The target is a cysteine-rich CPCC family protein from Bacillales.

Target sequence: MCARYTCPVCGYDGLEEPTYYENFAGSNEICACCGFEFGVDDFDCDTFEHEGLTEREIVEESHRIWREKWINDHFELFDVSAFPKEKKNGRFLKEAGAIKQLNRIKKEGL

Starting antibody Fv, with heavy and light chains each numbered sequentially: VH: QVQLVQSGAEVKKPGASVKVSCKASGYTFTDHSIHWVRQAPGQGLEWMGYIRILKGITKYNEKFKGKATMTSDTSASTAYMELSSLRSDDTAVYYCARHPKYGFTAFAYWGQGTTVTVSS VL: DIVMTQSPSTLSASVGDRVTITCKASQSIFSRLAWYQQKPGKAPKLLISDASKLQSGVPSRFSGSGSGTEFTLTISSLQPDDFATYFCQQGSKFPLTFGQGTKLEIK

Modelled complex:
Amino acid sequence: MCARYTCPVCGYDGLEEPTYYENFAGSNEICACCGFEFGVDDFDCDTFEHEGLTEREIVEESHRIWREKWINDHFELFDVSAFPKEKKNGRFLKEAGAIKQLNRIKKEGL
Amino acid sequence: QVQLVQSGAEVKKPGASVKVSCKASGYTFTDHSIHWVRQAPGQGLEWMGYIRILKGITKYNEKFKGKATMTSDTSASTAYMELSSLRSDDTAVYYCARHPKYGFTAFAYWGQGTTVTVSS
Amino acid sequence: DIVMTQSPSTLSASVGDRVTITCKASQSIFSRLAWYQQKPGKAPKLLISDASKLQSGVPSRFSGSGSGTEFTLTISSLQPDDFATYFCQQGSKFPLTFGQGTKLEIK
Repeated sequence: MCARYTCPVCGYDGLEEPTYYENFAGSNEICACCGFEFGVDDFDCDTFEHEGLTEREIVEESHRIWREKWINDHFELFDVSAFPKEKKNGRFLKEAGAIKQLNRIKKEGL
Repeated sequence: QVQLVQSGAEVKKPGASVKVSCKASGYTFTDHSIHWVRQAPGQGLEWMGYIRILKGITKYNEKFKGKATMTSDTSASTAYMELSSLRSDDTAVYYCARHPKYGFTAFAYWGQGTTVTVSS
Repeated sequence: DIVMTQSPSTLSASVGDRVTITCKASQSIFSRLAWYQQKPGKAPKLLISDASKLQSGVPSRFSGSGSGTEFTLTISSLQPDDFATYFCQQGSKFPLTFGQGTKLEIK
């Protein structure tokens, strides 16, 4: 597959599918970096009320909460084997790479 | 040709436990979660939970916490669900299921079901 | 938990009839609704996902519509193979929940 897509949660740029189709139907791809499953984890967040929110608002807040946890867990990789040794410290993404990914999210307006 | 093949029917007494297996084929086992769904006789369907195979992350319906334990063996491409402290109202058909490749959480692939009968 | 309520609970119809089964969610589930067919002794079969997306291999006489809280499954011309129990299921919020079922019987 030639095309790669950016994870809107952690900024990993190796996704095989676009994350959402029309009406925020998820790809069901699990980000190898942060472990977010598109179409599943975006509606499972118990830390905020969904009532009165649009699909976009729910998805975006779920992404923000997952991102904060991933950062607080020191960039723990979901699929360690998907990452070359030079990008990781054991089961964690190296900080320089994580910062580059997080900056990509800001640049792309994700 | 995604296929989920479950272990055979079980008859148990109250207080016992049972472990149902679900062997997957036709896809990379670690790429997708396995969900468990039960159906009591003559009744509807109840979602019990899932296991995200890579890393063994589980989510349970609160109704089944403490009753069900979901595990997997990646080398055997097999998911398991263990039911403990069985009671007669645990009598049901238990299915494993997997979502389609795309879309929201629904179930395109189902095991054939495992009947668990609990009787004194 | 999101409660899914189907109507009717039982539906008697003849071959060739147009039938409609309704599913109501206790809160908005957007378009995150699936329809299943189940025959005695068999696992459920996914017919429709995302409220209206017909699954591969499912006859075109099946269609789904709706969004938000109200959804319908329609069979445009009932065939002998369609006598079964039908379930809706929401995929918007855990725990995932199913409707209680609609038994479609031959008249």

Every structure and binding effect described here comes from computation rather than measurement.

## Candidate 1

What does heavy Y102I, in CDR-H3, do to binding?

Prediction: Predicted affinity is essentially unchanged, and the parent sequence stays. Heavy Tyr102 hydrogen-bonds to target Glu17 and lies against Glu17, Tyr21 and Ser27. Isoleucine keeps only the Tyr21 contact, suggesting that nonpolar contact there supplies much of this position's contribution.

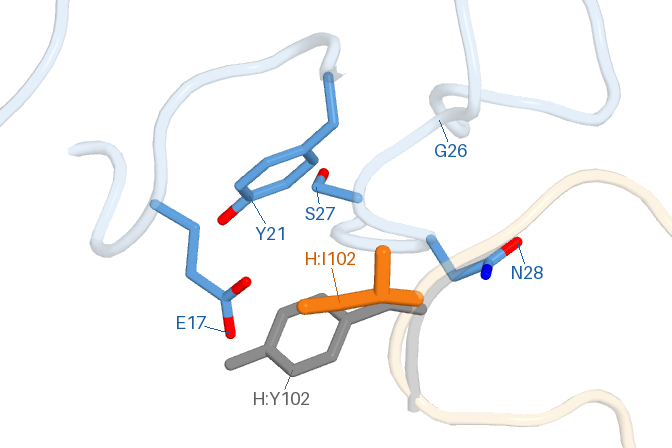
Heavy Y102I, with the old side chain in gray, the new in orange, and target residues including Glu17, Tyr21 and Ser27 in blue. Throughout, dashed lines are the polar contacts of just the one model drawn; the text follows the consensus of the predictions, so the two can differ.

## Candidate 2

How does heavy R52G/L54D, in CDR-H2, fare?

Prediction: Predicted affinity falls sharply. In the parent sequence, heavy Arg52 forms salt bridges with target Glu37 and Asp41, while heavy Leu54 rests on target Phe78 and Asp79. The candidate cannot be placed reliably on the target. Aspartate may be repelled by target Asp79, but the two substitutions' effects cannot be separated.

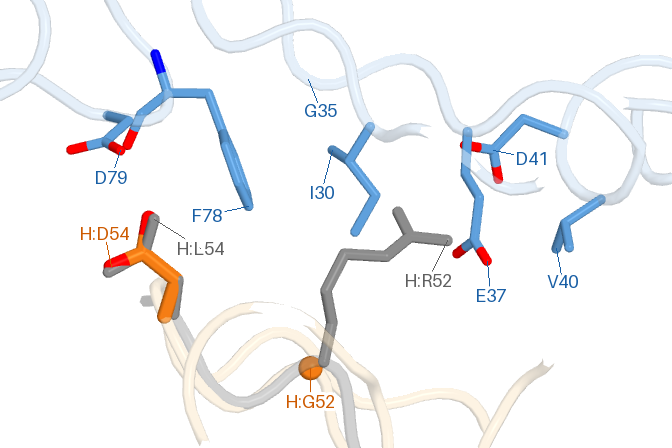
Heavy R52G/L54D overlaid on the parent pose, near target Glu37, Asp41, Phe78 and Asp79.

## Candidate 3

What follows from light R32Y, in CDR-L1?

Prediction: This substitution is expected to hurt. Light Arg32 hydrogen-bonds to the backbone of target Phe24 and leans on target Phe43. Tyrosine keeps the Phe43 contact but bonds to the target Asn23 backbone instead. Elsewhere, heavy Lys55 loses its salt bridge to target Glu76, so the rigid ring may alter how the antibody sits.

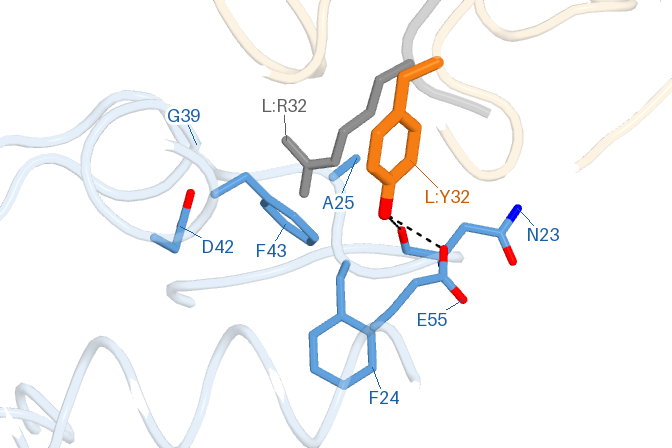
Light R32Y beside target Asn23, Phe24 and Phe43.

## Candidate 4

How does heavy L54T affect binding?

Prediction: Predicted binding is weaker. In CDR-H2, heavy Leu54 reaches target Phe78 and Asp79, whereas threonine reaches only Phe78. A short, branched, polar side chain probably covers this partly aromatic surface less well.

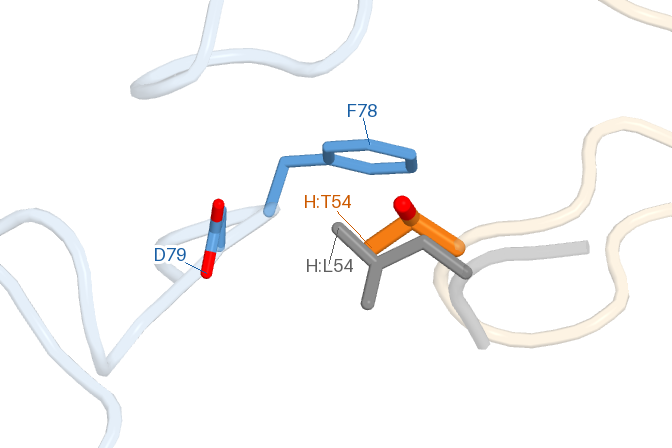
Heavy L54T with target Phe78 and Asp79.

## Candidate 5

What happens with light R32Q?

Prediction: It is expected to reduce affinity greatly. No dependable binding arrangement emerges to compare with light Arg32's hold on target Phe24 and Phe43. Glutamine can donate hydrogen bonds but is shorter and uncharged, so polarity alone appears insufficient.

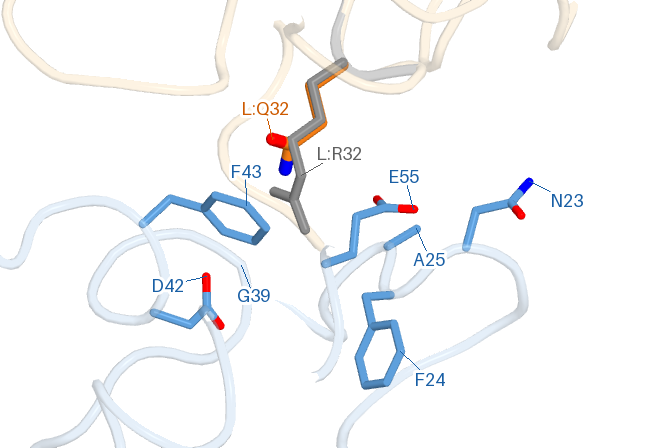
Light R32Q overlaid on the parent pose, near target Phe24, Phe43 and Glu55.

## Candidate 6

What is the effect of heavy K55G/light K53T?

Prediction: The pair is expected to reduce affinity. Heavy Lys55 forms a salt bridge with target Glu76, hydrogen-bonds to the Leu77 backbone and lies against Phe78. Glycine merely grazes Phe78. Light position 53, in CDR-L2, makes no lasting contact before or after, so the heavy substitution is the likelier cause, although it is not tested alone.

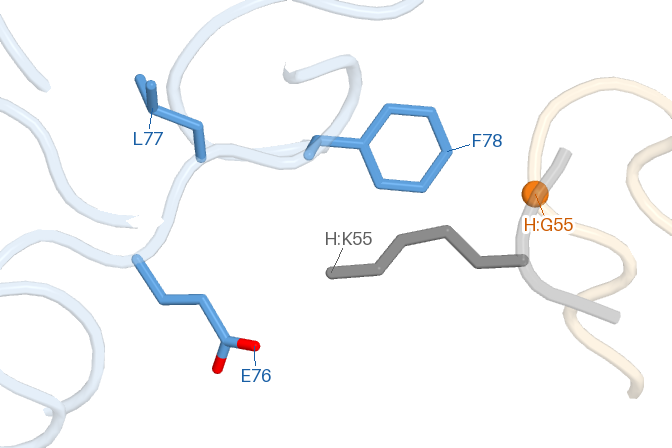
Heavy K55G near target Glu76, Leu77 and Phe78.

## Candidate 7

How does light F30K/R32V, in CDR-L1, compare with the parent sequence?

Prediction: Predicted binding is much weaker. Light Phe30 nestles among target Phe43, Thr54, Glu55 and Ile58, and light Arg32 also contacts Phe43. The candidate has no reliable modelled placement. Lysine may suit this partly hydrophobic patch poorly, and valine's side chain cannot hydrogen-bond, but the cost of each is unresolved.

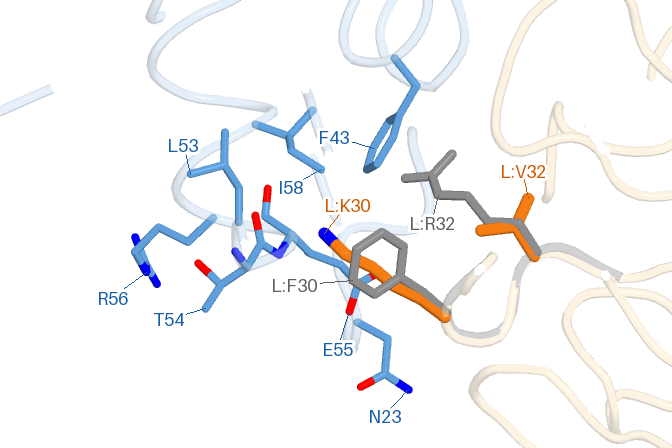
Light F30K/R32V overlaid on the parent pose, with target Phe43, Thr54, Glu55 and Ile58.

## Candidate 8

What does heavy P100F do in CDR-H3?

Prediction: Predicted affinity falls. The backbone of heavy Pro100 hydrogen-bonds to target Asn28, which phenylalanine only brushes. Heavy Arg52 also loses contact with target Ile30 and Phe78. Proline may hold the loop in a useful shape, and new contacts elsewhere apparently do not compensate.

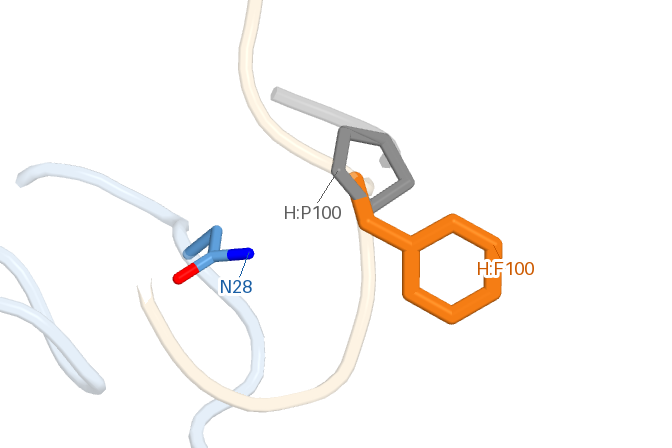
Heavy P100F next to target Asn28.

## Candidate 9

How does light R32L fare?

Prediction: It is expected to hurt severely. The complex cannot be modelled with confidence. Leucine could in principle cover target Phe43, but it lacks arginine's reach, charge and hydrogen bond to target Phe24. Tyrosine's milder penalty suggests that the site needs length and a hydrogen-bond donor together.

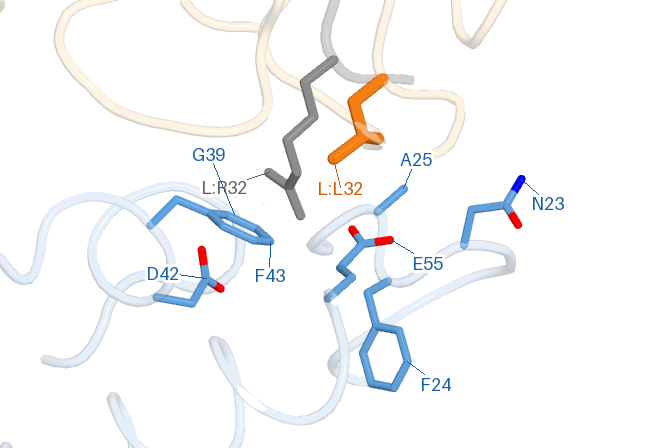
Light R32L with target Phe24, Phe43 and Glu55.

## Candidate 10

What comes of heavy Y102H/F104H, in CDR-H3?

Prediction: Predicted affinity rises, and this candidate becomes the parent sequence. Heavy His102 preserves tyrosine's hydrogen bond to target Glu17 and its contacts with Tyr21 and Ser27. Heavy Phe104 only skims target Asn28 and Gly39, whereas heavy His104 hydrogen-bonds to the target Asn23 backbone and rests on Ala25. That added bond may explain the gain, though neither substitution is isolated.

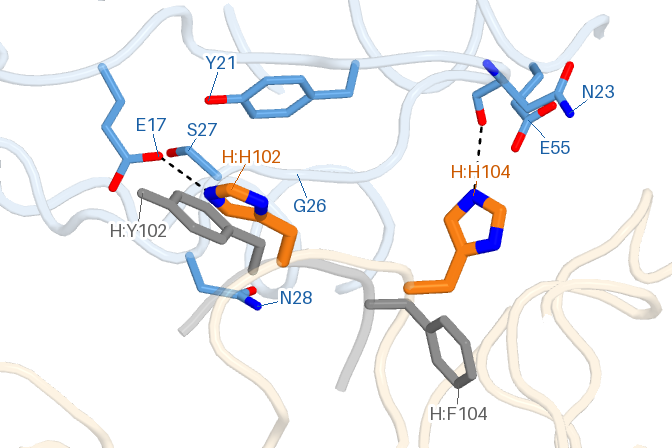
Heavy Y102H/F104H near target Glu17, Tyr21, Asn23 and Ser27.

## Candidate 11

What does heavy H99Q/K101P do in the same loop?

Prediction: Predicted binding is about the same, so the parent sequence is retained. Heavy Gln99 keeps histidine's contact with target Asn28 and adds a hydrogen bond to it. Heavy Pro101 gives up lysine's backbone bond to that residue, and heavy His102 loses its bond to target Glu17. Gains and losses plausibly cancel.

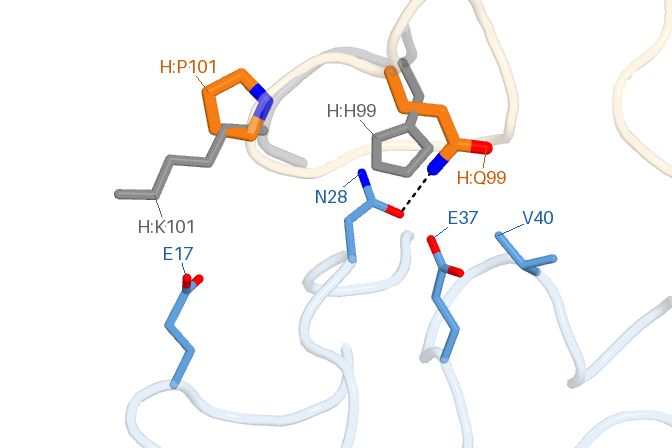
Heavy H99Q/K101P with target Glu17, Asn28, Glu37 and Val40.

## Candidate 12

How does heavy L54K affect binding?

Prediction: It is expected to enhance affinity and is carried forward. Heavy Leu54 contacts target Phe78 and Asp79, while lysine contacts Ile30 and Phe78 as the antibody shifts. Neighboring heavy Lys55 also gains contact with target Ile30 and a hydrogen bond to the Gly35 backbone. Lysine's long hydrocarbon stem may provide the packing that threonine lacks, with a charge suited to this acidic target.

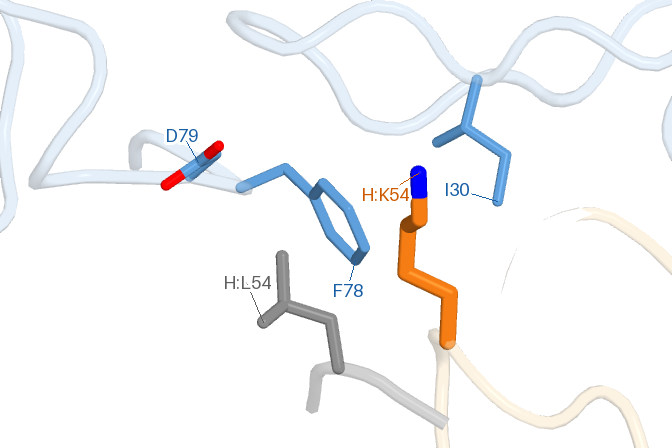
Heavy L54K beside target Ile30, Phe78 and Asp79.

## Candidate 13

What happens with heavy H102W?

Prediction: Predicted binding is weaker. Heavy His102 hydrogen-bonds to target Glu17 and contacts Tyr21 and Ser27. Tryptophan spreads across those residues plus target Pro18 and Gly26, without the bond. Isoleucine also lacks that bond yet is tolerated in the starting sequence, so tryptophan's bulk may be the problem.

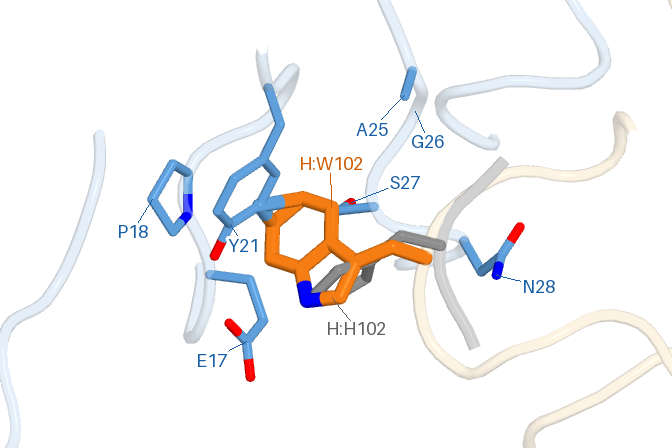
Heavy H102W among target Glu17, Pro18, Tyr21, Gly26 and Ser27.

## Candidate 14

What is the effect of heavy D31Y/R52Y, spanning CDR-H1 and CDR-H2?

Prediction: Predicted affinity falls steeply. Heavy Asp31 scarcely reaches target Asn28, and its replacement finds no stable contact. Heavy Tyr52 trades arginine's salt bridges with target Glu37 and Asp41 for contact with Ile30. The antibody shifts, and heavy Lys54 and Lys55 both lose target Ile30. The ring at heavy position 52 may crowd them out, though either substitution could contribute.

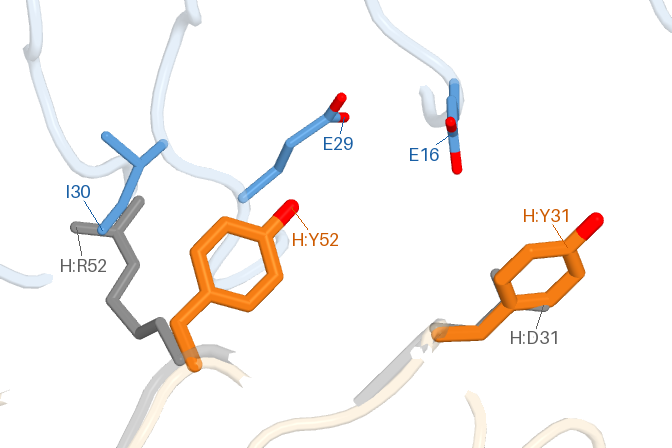
Heavy D31Y/R52Y near target Glu16, Glu29 and Ile30, with the parent overlaid on the new pose.

## Candidate 15

What does heavy R52S do?

Prediction: It is expected to help, and it joins the parent sequence. Serine makes no persistent target contact, giving up arginine's salt bridges to target Glu37 and Asp41. However, heavy Lys55 now pairs with target Glu37, and heavy His99 gains a hydrogen bond to target Asn28. A small residue may let lysine take over the acidic site. Glycine is also small, but Candidate 2 combines it with aspartate rather than lysine at heavy position 54.

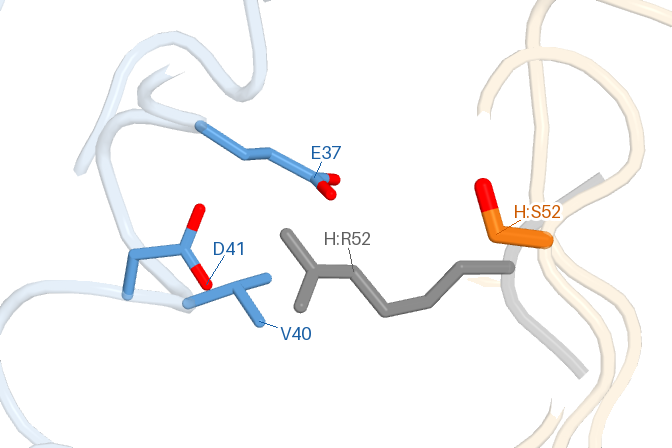
Heavy R52S with target Glu37, Val40 and Asp41.

## Candidate 16

How does light S92Y, in CDR-L3, fare?

Prediction: Predicted affinity holds roughly steady, and the substitution is not kept. Light Ser92 only brushes target Phe43, while tyrosine settles against it and hydrogen-bonds to target His50. The contacts do not explain why no benefit follows.

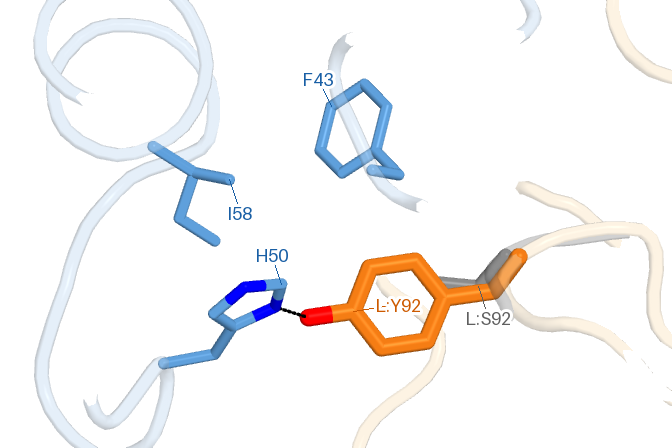
Light S92Y near target Phe43, His50 and Ile58.

## What the predictions favor

The best design overall is Candidate 15, which carries heavy R52S/L54K/Y102H/F104H and an unchanged light chain. Its predicted binding is much stronger than that of the starting design, and its interface is modelled with confidence.

Final sequence: VH: QVQLVQSGAEVKKPGASVKVSCKASGYTFTDHSIHWVRQAPGQGLEWMGYISIKKGITKYNEKFKGKATMTSDTSASTAYMELSSLRSDDTAVYYCARHPKHGHTAFAYWGQGTTVTVSS VL: DIVMTQSPSTLSASVGDRVTITCKASQSIFSRLAWYQQKPGKAPKLLISDASKLQSGVPSRFSGSGSGTEFTLTISSLQPDDFATYFCQQGSKFPLTFGQGTKLEIK

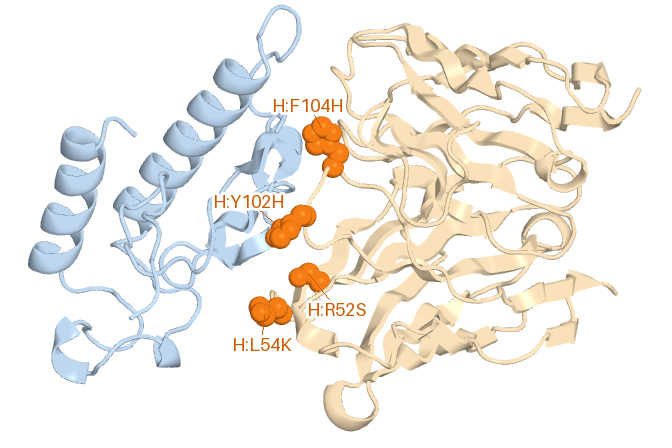
The whole final complex, with the target in pale blue, the binder in pale orange and the side chains changed by heavy R52S/L54K/Y102H/F104H as orange spheres.

In CDR-H2, the predictions favor long, positive side chains. Heavy Lys54 and Lys55 cover target Ile30 and Phe78, and with a small serine at heavy position 52, heavy Lys55 pairs with target Glu37 and Asp41. Heavy Lys59 pairs with target Asp44, which light Phe94 also contacts.

In CDR-H3, they favor keeping heavy Pro100 and placing moderately sized polar rings at heavy positions 102 and 104, where histidines bond to target Glu17 and the Asn23 backbone. Heavy His99, Lys101 and Gly103 add polar links to target Asn28, Glu17 and Gly26, respectively.

In CDR-L1, they favor light Arg32, which in the final design engages target Phe24, Phe43 and Glu55, alongside aromatic light Phe30.

They disfavor replacing light Arg32, shortening heavy position 54, and putting phenylalanine at heavy 100 or tryptophan at heavy 102. Paired substitutions also caution against glycine at heavy 55 and tyrosine at heavy 52. Extra contacts alone do not reliably raise predicted affinity.